The nanobody covered a mixed surface of a DUF5678 domain-containing protein, made up of the N-terminal tail, exposed faces of helices and a neighbouring strand. Aromatic and aliphatic side chains lay there among both acidic and basic ones.

Target sequence: MGVMEPKEFWEDAKWGREHYAELQERYKDQWVAIVDKRVVSYGKNLKKVEEEAKKLTKKEHIYTTFVESGAAIY

Starting nanobody (VHH) sequence: EVQLVESGGGLVQPGRSLTLSCAASGSILGVYDMGWYRQAPGKQRELVAAIVGIRTTYADSVKGRFTISRDNAKNSIYLQMNSLRPEDTALYYCARLKPGGLDADYWGQGTQVTVSS

The two are predicted to dock like this:
Amino acid sequence: MGVMEPKEFWEDAKWGREHYAELQERYKDQWVAIVDKRVVSYGKNLKKVEEEAKKLTKKEHIYTTFVESGAAIY
Amino acid sequence: EVQLVESGGGLVQPGRSLTLSCAASGSILGVYDMGWYRQAPGKQRELVAAIVGIRTTYADSVKGRFTISRDNAKNSIYLQMNSLRPEDTALYYCARLKPGGLDADYWGQGTQVTVSS
Repeated sequence: MGVMEPKEFWEDAKWGREHYAELQERYKDQWVAIVDKRVVSYGKNLKKVEEEAKKLTKKEHIYTTFVESGAAIY
Repeated sequence: EVQLVESGGGLVQPGRSLTLSCAASGSILGVYDMGWYRQAPGKQRELVAAIVGIRTTYADSVKGRFTISRDNAKNSIYLQMNSLRPEDTALYYCARLKPGGLDADYWGQGTQVTVSS
């Protein structure tokens, strides 16, 4: 099963979900890469976001997600 | 509120393929990590596949045969099941995962997949 992801990945995934409204204010309709509970890279091109995040942090397992702009949280 | 509705189950012969769909009413959100669970007769419900952000993971028993995917524009997730075996027979549930893990905090009614000659 996929529990081989490091603890930091799961902590960042949780942080992103818990702070989604803030992500929507700043990064709507963009990809975000989250490391150490902060957005380290963002943009409309997923590959560029991933590449920049890996370059900046040197981490292989980075939580990356698309920030939906809809009313989905309500 | 989110409601999850699975579809695409049925009776198929071994070696064949099926695609399960899960659509949400209300909003399904790129904010949620999602997965598929299944429960076979006499067994406990088990995680089959999950998508967490852009990363996917699978139970060992389905690796290489099943693929989870997400289409946010259609407010849906899918499970492509190839090379089906009789042991894949189960009720399959679309699941919303708790933040930071693979445990589900909500799932739908399920769709039955039966693999038999």

Residues were numbered sequentially along each chain, without an antibody scheme. At the start, the binder's CDR1 loop lay against target Arg17 and Tyr20, CDR2 reached from target Glu5 and Phe9 to Leu46 and Glu50, and CDR3 met target Trp10, Lys14 and Arg17.

Structures and effects were computed rather than measured, by predicting each complex and comparing how the interfaces were rated. Each variant was made from and judged against the parent sequence, meaning the best design up to that point.

## Variant 1: Pro99Asp

Binder Pro99, in CDR3, rested against target Lys14 and Arg17 and was replaced with aspartate. The predicted effect was strongly negative. No reliable pose emerged, although an acid might have seemed suited to these basic neighbours, and the cause could not be traced to particular contacts.

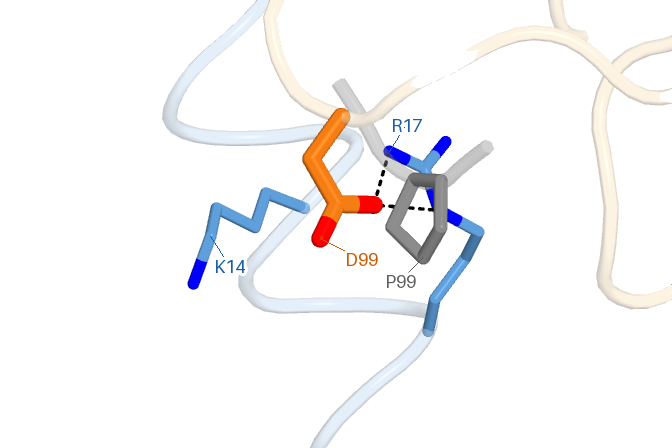
Pro99Asp is shown near target Lys14 and Arg17, with the old side chain in gray, the new one in orange and target residues in blue. Only one of the repeated predictions is pictured each time, with dashes for its possible hydrogen bonds; some don't hold up in repeat predictions, and the text doesn't count them.

## Variant 2: Gly101Leu

Leucine replaced CDR3 Gly101, which only grazed target Trp10. This variant underperformed by a wide margin in silico and could not be placed with confidence. The loop may have needed the flexibility or small size of glycine.

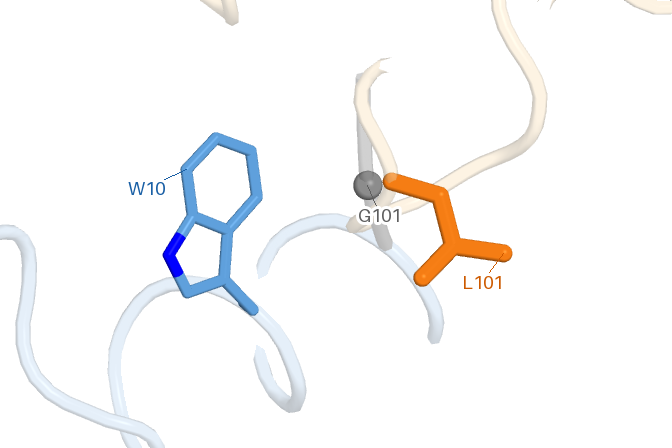
Gly101Leu is shown beside target Trp10, with the variant laid onto the parent pose.

## Variant 3: Pro99Ser

Pro99Ser put a small polar side chain where the binder's proline had met target Lys14 and Arg17. Predicted binding was greatly reduced, and the binding mode was uncertain. Serine may have given up the ring's packing and rigidity without supplying anything in return.

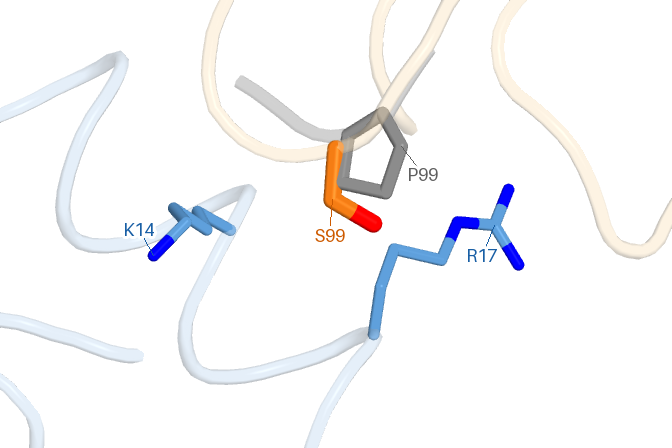
Pro99Ser is shown with target Lys14 and Arg17.

## Variant 4: Pro99Lys

The same CDR3 proline, next to target Lys14 and Arg17, was changed to lysine. Predicted binding was improved, and this variant became the parent sequence.

The pose shifted, so that Lys99 lay along target Tyr20 and formed hydrogen bonds to target Thr65 and the backbone of Phe66. Binder Val31 moved from target Tyr20 to Phe66, and binder Tyr32 gained packing and a hydrogen bond with target Glu68. Binder Asp33 lost its hydrogen bond to target Tyr63, and binder Ile54 its contact with target Trp31. Lysine probably suited the site because its long aliphatic stem could cover an aromatic ring while its amine reached the strand, although the rearranged CDR1 contacts may also have contributed.

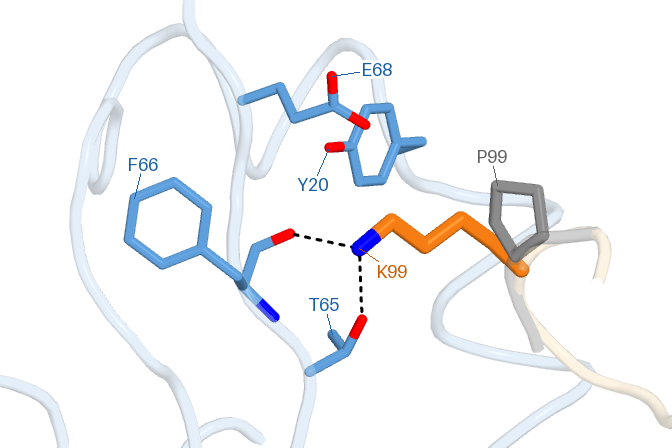
Pro99Lys is shown with target Tyr20, Thr65, Phe66 and Glu68, with the old binder laid onto the new pose.

## Variant 5: Ile54Val

CDR2 Ile54, which sat against target Leu46 and Glu50, was shortened to valine. The mutation had a large negative predicted effect. Valine touched the same residues, so the contacts did not explain the loss, though the missing carbon may have loosened a close fit.

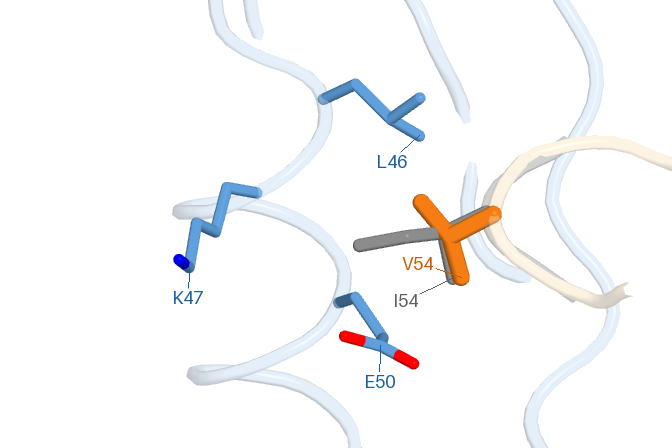
Ile54Val is shown with target Leu46, Lys47 and Glu50.

## Variant 6: Gly30Phe

In CDR1, Gly30 made marginal contact with target Trp31 and was mutated to phenylalanine. The variant underperformed the parent sequence in silico. The ring reached target Trp31 and Leu46, and binder Ala59 met target Met1, but binder Tyr32 lost both its packing and its hydrogen bond with target Glu68. The added hydrophobic contact apparently did not repay that disturbance of CDR1.

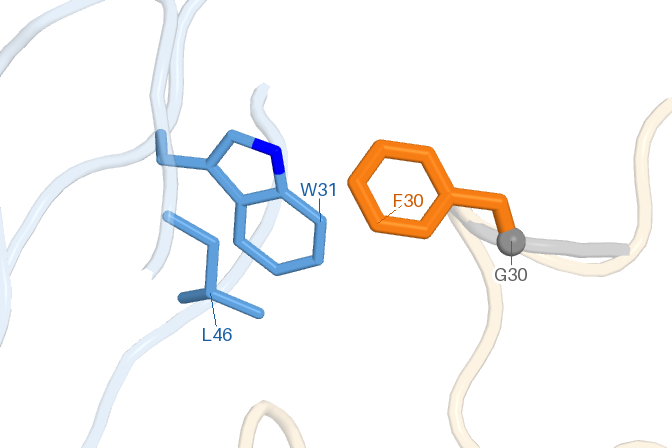
Gly30Phe is shown beside target Trp31 and Leu46.

## Variant 7: Ile54Trp

Tryptophan took the place of binder Ile54, adjoining target Leu46 and Glu50. Predicted binding was sharply reduced, and no dependable complex was obtained. The indole was plausibly too bulky for the space against this helix.

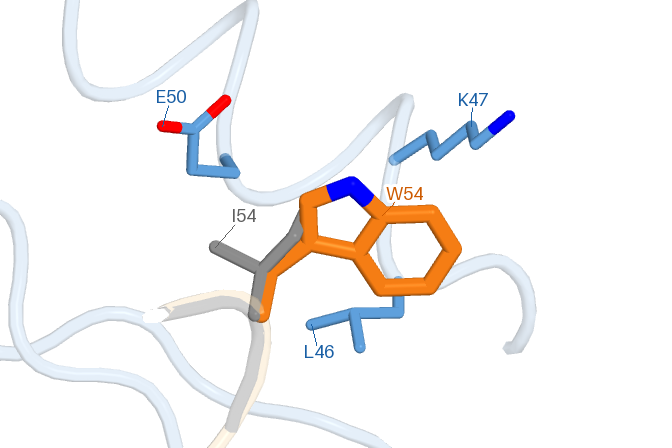
Ile54Trp is overlaid on the parent pose near target Leu46, Lys47 and Glu50.

## Variant 8: Gly101Tyr

Binder Gly101, now lightly brushing target Trp10 and Arg17, was changed to tyrosine. The predicted effect was negative. Tyr101 lay against target Arg17 and hydrogen-bonded to it, while binder Lys99 gained contact with target Glu68 and lost its bond to Thr65. As with leucine, a large side chain here may have displaced CDR3 from its preferred position.

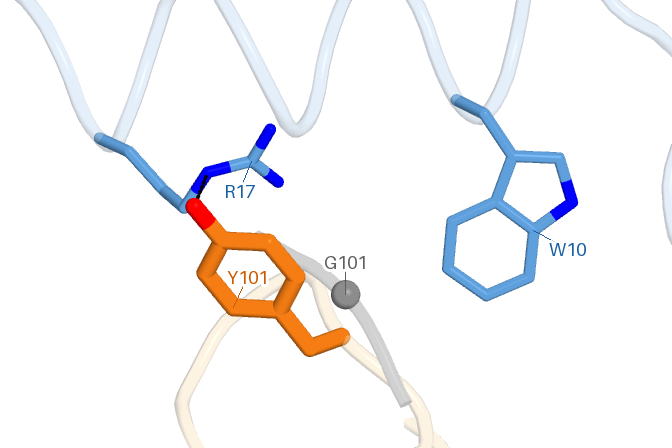
Gly101Tyr is shown with target Trp10 and Arg17.

## Variant 9: Arg55Asp

Arg55Asp reversed a charge in CDR2. The arginine had contacted target Glu5, Phe9 and His61, with a salt bridge to Glu5 and a hydrogen bond to His61, but had also been close to the like charge of target Lys54. The variant underperformed severely in silico and had no well-defined pose. Loss of these contacts and repulsion from target Glu5 probably outweighed any relief near the lysine.

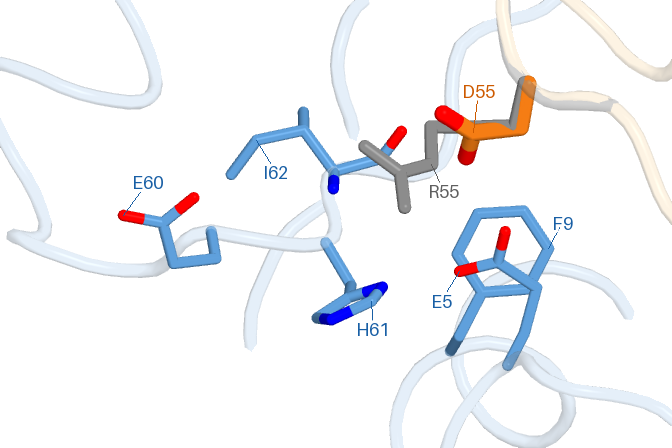
Arg55Asp is overlaid on the parent pose among target Glu5, Phe9, Glu60, His61 and Ile62.

## Variant 10: Ile54Tyr

Tyrosine was substituted for binder Ile54 at its contact with target Leu46 and Glu50. A strongly negative effect was predicted, with no trustworthy placement of the nanobody. Together with valine and tryptophan, this suggested a site sensitive to both size and shape.

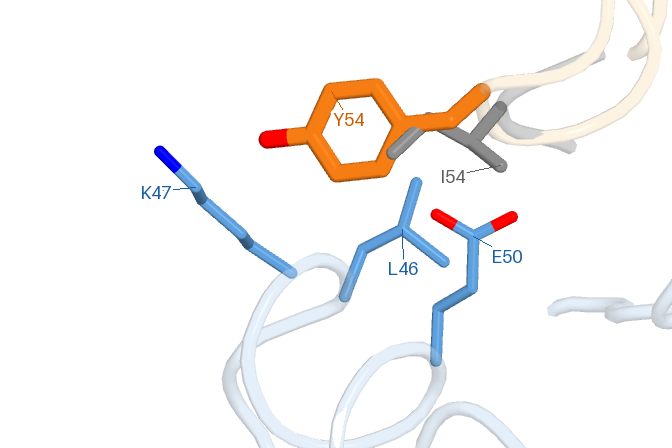
Ile54Tyr is shown beside target Leu46, Lys47 and Glu50.

## Variant 11: Arg55Ile

Binder Arg55, spanning target Glu5, Phe9 and His61, was replaced with isoleucine. Predicted binding was much reduced, and the pose was left unresolved. A short hydrophobic side chain could supply neither the salt bridge nor the hydrogen bond, which likely contributed.

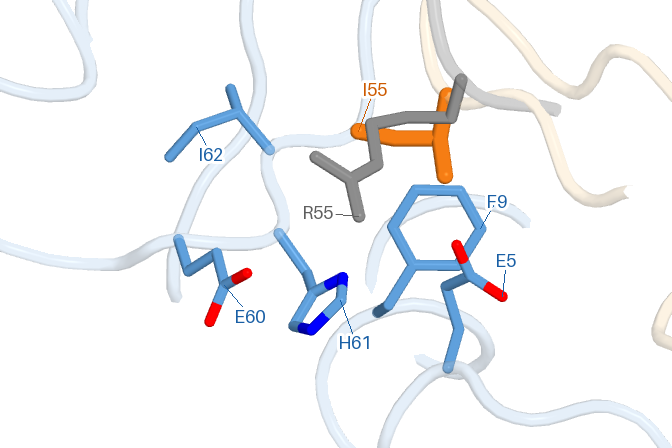
Arg55Ile is shown with target residues including Glu5, Phe9 and His61.

## Variant 12: Lys99Leu

Leucine replaced binder Lys99, which had covered target Tyr20 and bonded to Thr65 and the Phe66 backbone. In silico, the variant greatly underperformed its parent and gave no credible pose. Hydrophobic bulk alone therefore seemed insufficient, pointing to a role for lysine's reach and terminal amine.

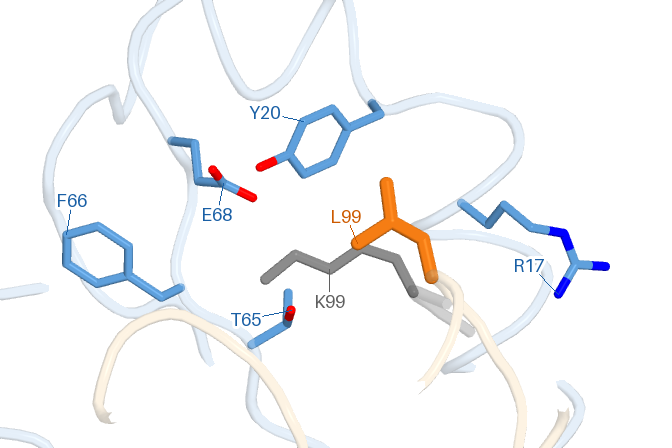
Lys99Leu is overlaid on the parent pose with target Arg17, Tyr20, Thr65, Phe66 and Glu68.

## Variant 13: Arg55Thr

Threonine was introduced at binder position 55, where arginine had engaged target Glu5, Phe9 and His61. Predicted binding was reduced. Thr55 still touched Glu5 and Phe9, so the missing salt bridge and His61 interactions were the likely cost. The contacts did not show why threonine was better tolerated than isoleucine.

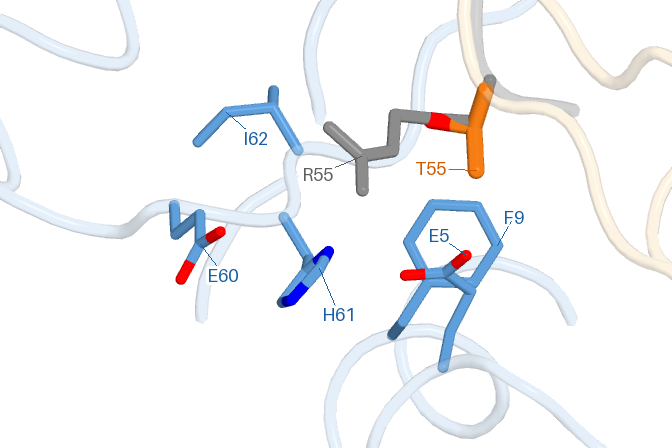
Arg55Thr is shown near target Glu5, Phe9 and His61.

## Variant 14: Tyr32Arg

CDR1 Tyr32, which leaned on target Glu68 and hydrogen-bonded to it, was changed to arginine. Predicted binding was essentially unchanged, and the parent sequence kept tyrosine. Binder Arg32 and Lys99 both formed salt bridges with Glu68, and binder Val31 gained contact with target Trp31. These gains appeared only to balance the lost tyrosine interactions, perhaps because pairing charges requires them to shed water.

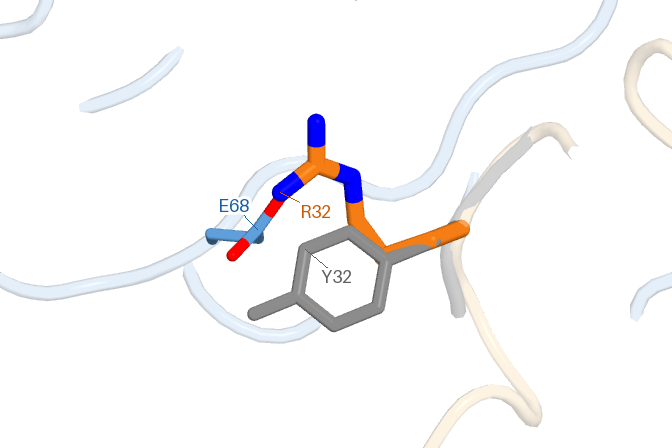
Tyr32Arg is shown with target Glu68.

## Variant 15: Tyr32Gln

Tyr32Gln exchanged the binder's phenol ring at target Glu68 for a flexible amide. This mutation had a negative predicted effect. Glutamine kept a hydrogen bond to Glu68 but not the packing, suggesting that a neutral hydrogen bond alone was not enough.

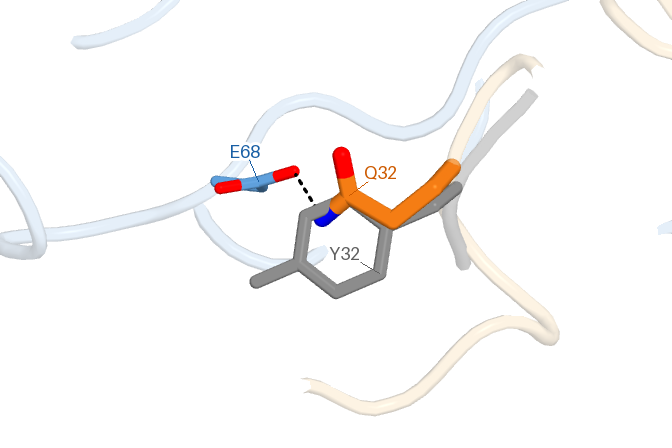
Tyr32Gln is shown beside target Glu68.

## Variant 16: Arg55His

Histidine replaced binder Arg55 amid target Glu5, Phe9 and His61. The variant underperformed heavily in silico. His55 still touched those residues, but a hydrogen bond to Glu5 replaced the salt bridge, and the bond to His61 disappeared.

Elsewhere, binder Tyr32 left target Glu68 for Trp31, binder Val31 lost target Phe66, and binder Lys99 gained a backbone hydrogen bond with target Arg17. The shorter, largely neutral side chain may have weakened the local anchor and unsettled CDR1 as well.

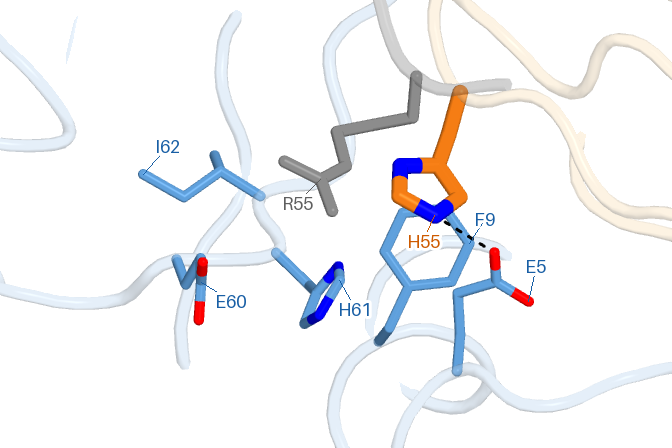
Arg55His is shown among target Glu5, Phe9, Glu60, His61 and Ile62.

## Variant 17: Tyr32Phe

Tyr32Phe removed the hydroxyl through which this binder residue had bonded to target Glu68. The predicted effect was large and negative. The ring stayed against Glu68, but the hydrogen bond was gone and the pose moved. Since arginine and glutamine both fared better, a polar link to Glu68 probably helped to orient the binder.

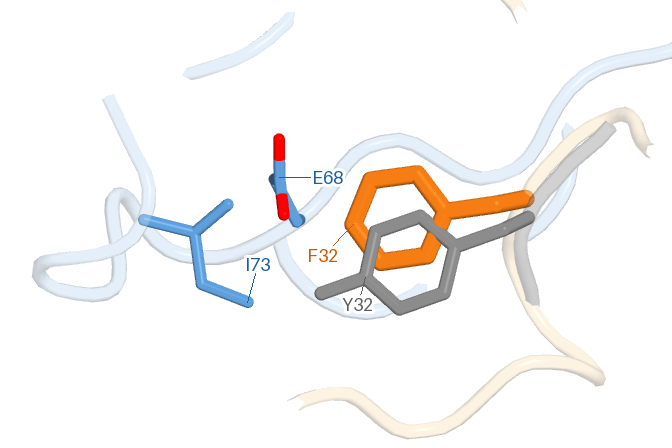
Tyr32Phe is shown with target Glu68 and Ile73.

## Variant 18: Thr57Ile

CDR2 Thr57, which only skimmed target Val3 and Met4, was mutated to isoleucine. The variant far outperformed its parent in silico and became the new parent sequence, retaining Pro99Lys.

Ile57 settled against target Glu5 and Trp10. Binder Ile54 gained a backbone hydrogen bond with target Thr64, and binder Arg55 was no longer close to target Lys54. Isoleucine kept the branched shape of threonine while adding nonpolar surface, which probably suited the indole of Trp10 and helped seat the whole loop.

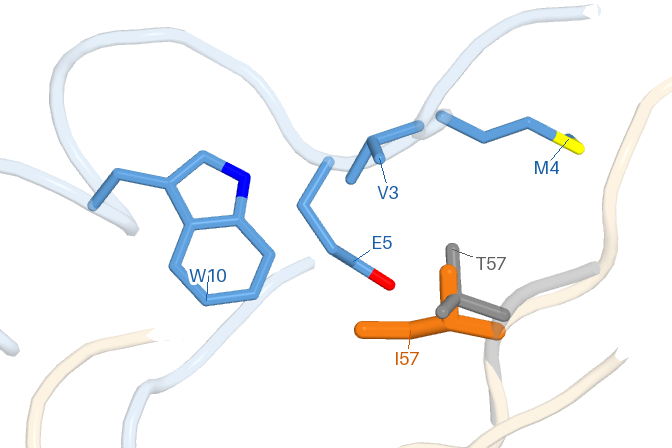
Thr57Ile is shown with target Val3, Met4, Glu5 and Trp10.

## Variant 19: Leu102Phe

Phenylalanine replaced CDR3 Leu102, which rested on target Trp10. Predicted binding was reduced substantially, and no convincing pose was found. The larger, rigid ring may not have fitted beside a tryptophan that binder Ile57 also contacted.

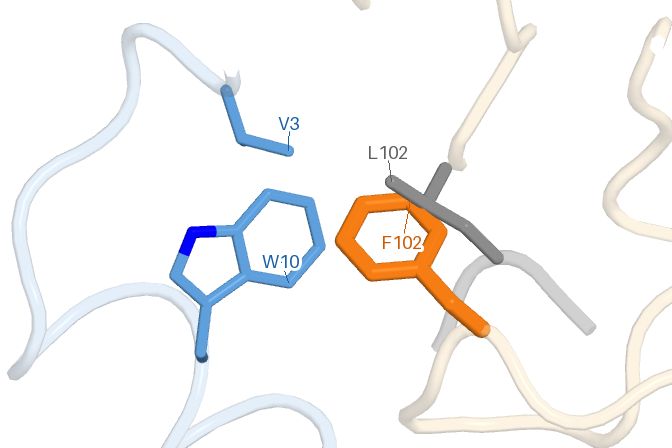
Leu102Phe is shown near target Val3 and Trp10.

## Final design and target preferences

The best design carried Pro99Lys and Thr57Ile. It far outperformed the starting nanobody in silico, and its interface was predicted with confidence.

Final sequence: EVQLVESGGGLVQPGRSLTLSCAASGSILGVYDMGWYRQAPGKQRELVAAIVGIRTIYADSVKGRFTISRDNAKNSIYLQMNSLRPEDTALYYCARLKKGGLDADYWGQGTQVTVSS

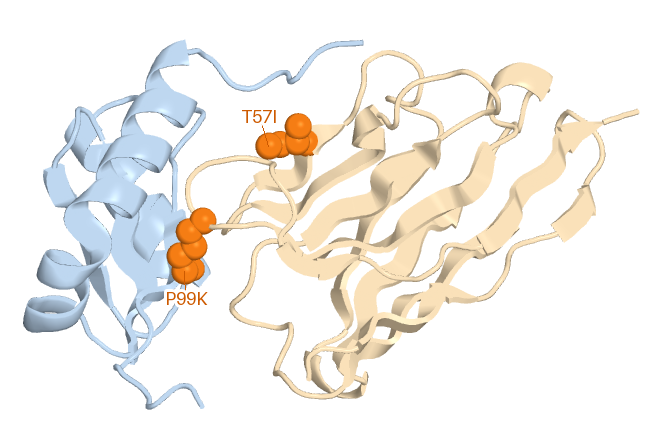
The whole final complex is shown with the target in pale blue, the binder in pale orange and the Pro99Lys and Thr57Ile side chains as orange spheres.

The predictions favored closely fitted aliphatic side chains at binder positions 54, 57 and 102: isoleucine against target Leu46, Lys47 and Glu50, isoleucine against Glu5 and Trp10, and leucine on Trp10, respectively. They also favored long side chains that combined packing with polar bonds. These were binder Arg55 at target Glu5, Phe9 and His61, binder Lys99 at target Tyr20, Thr65 and Phe66, and binder Tyr32 at target Glu68, where arginine served about equally well.

Binder Val31, Val52, Lys63 and the Gly100 backbone completed the modelled interface, but their preferences were not tested. The predictions disfavored shorter replacements at binder positions 55 and 99, valine or aromatic rings at 54, phenylalanine at 102, and residues at 32 that offered only packing or only a neutral hydrogen bond. Bulky replacements for binder Gly30 and Gly101 were also disfavored, and where they added contacts, an existing hydrogen bond was lost.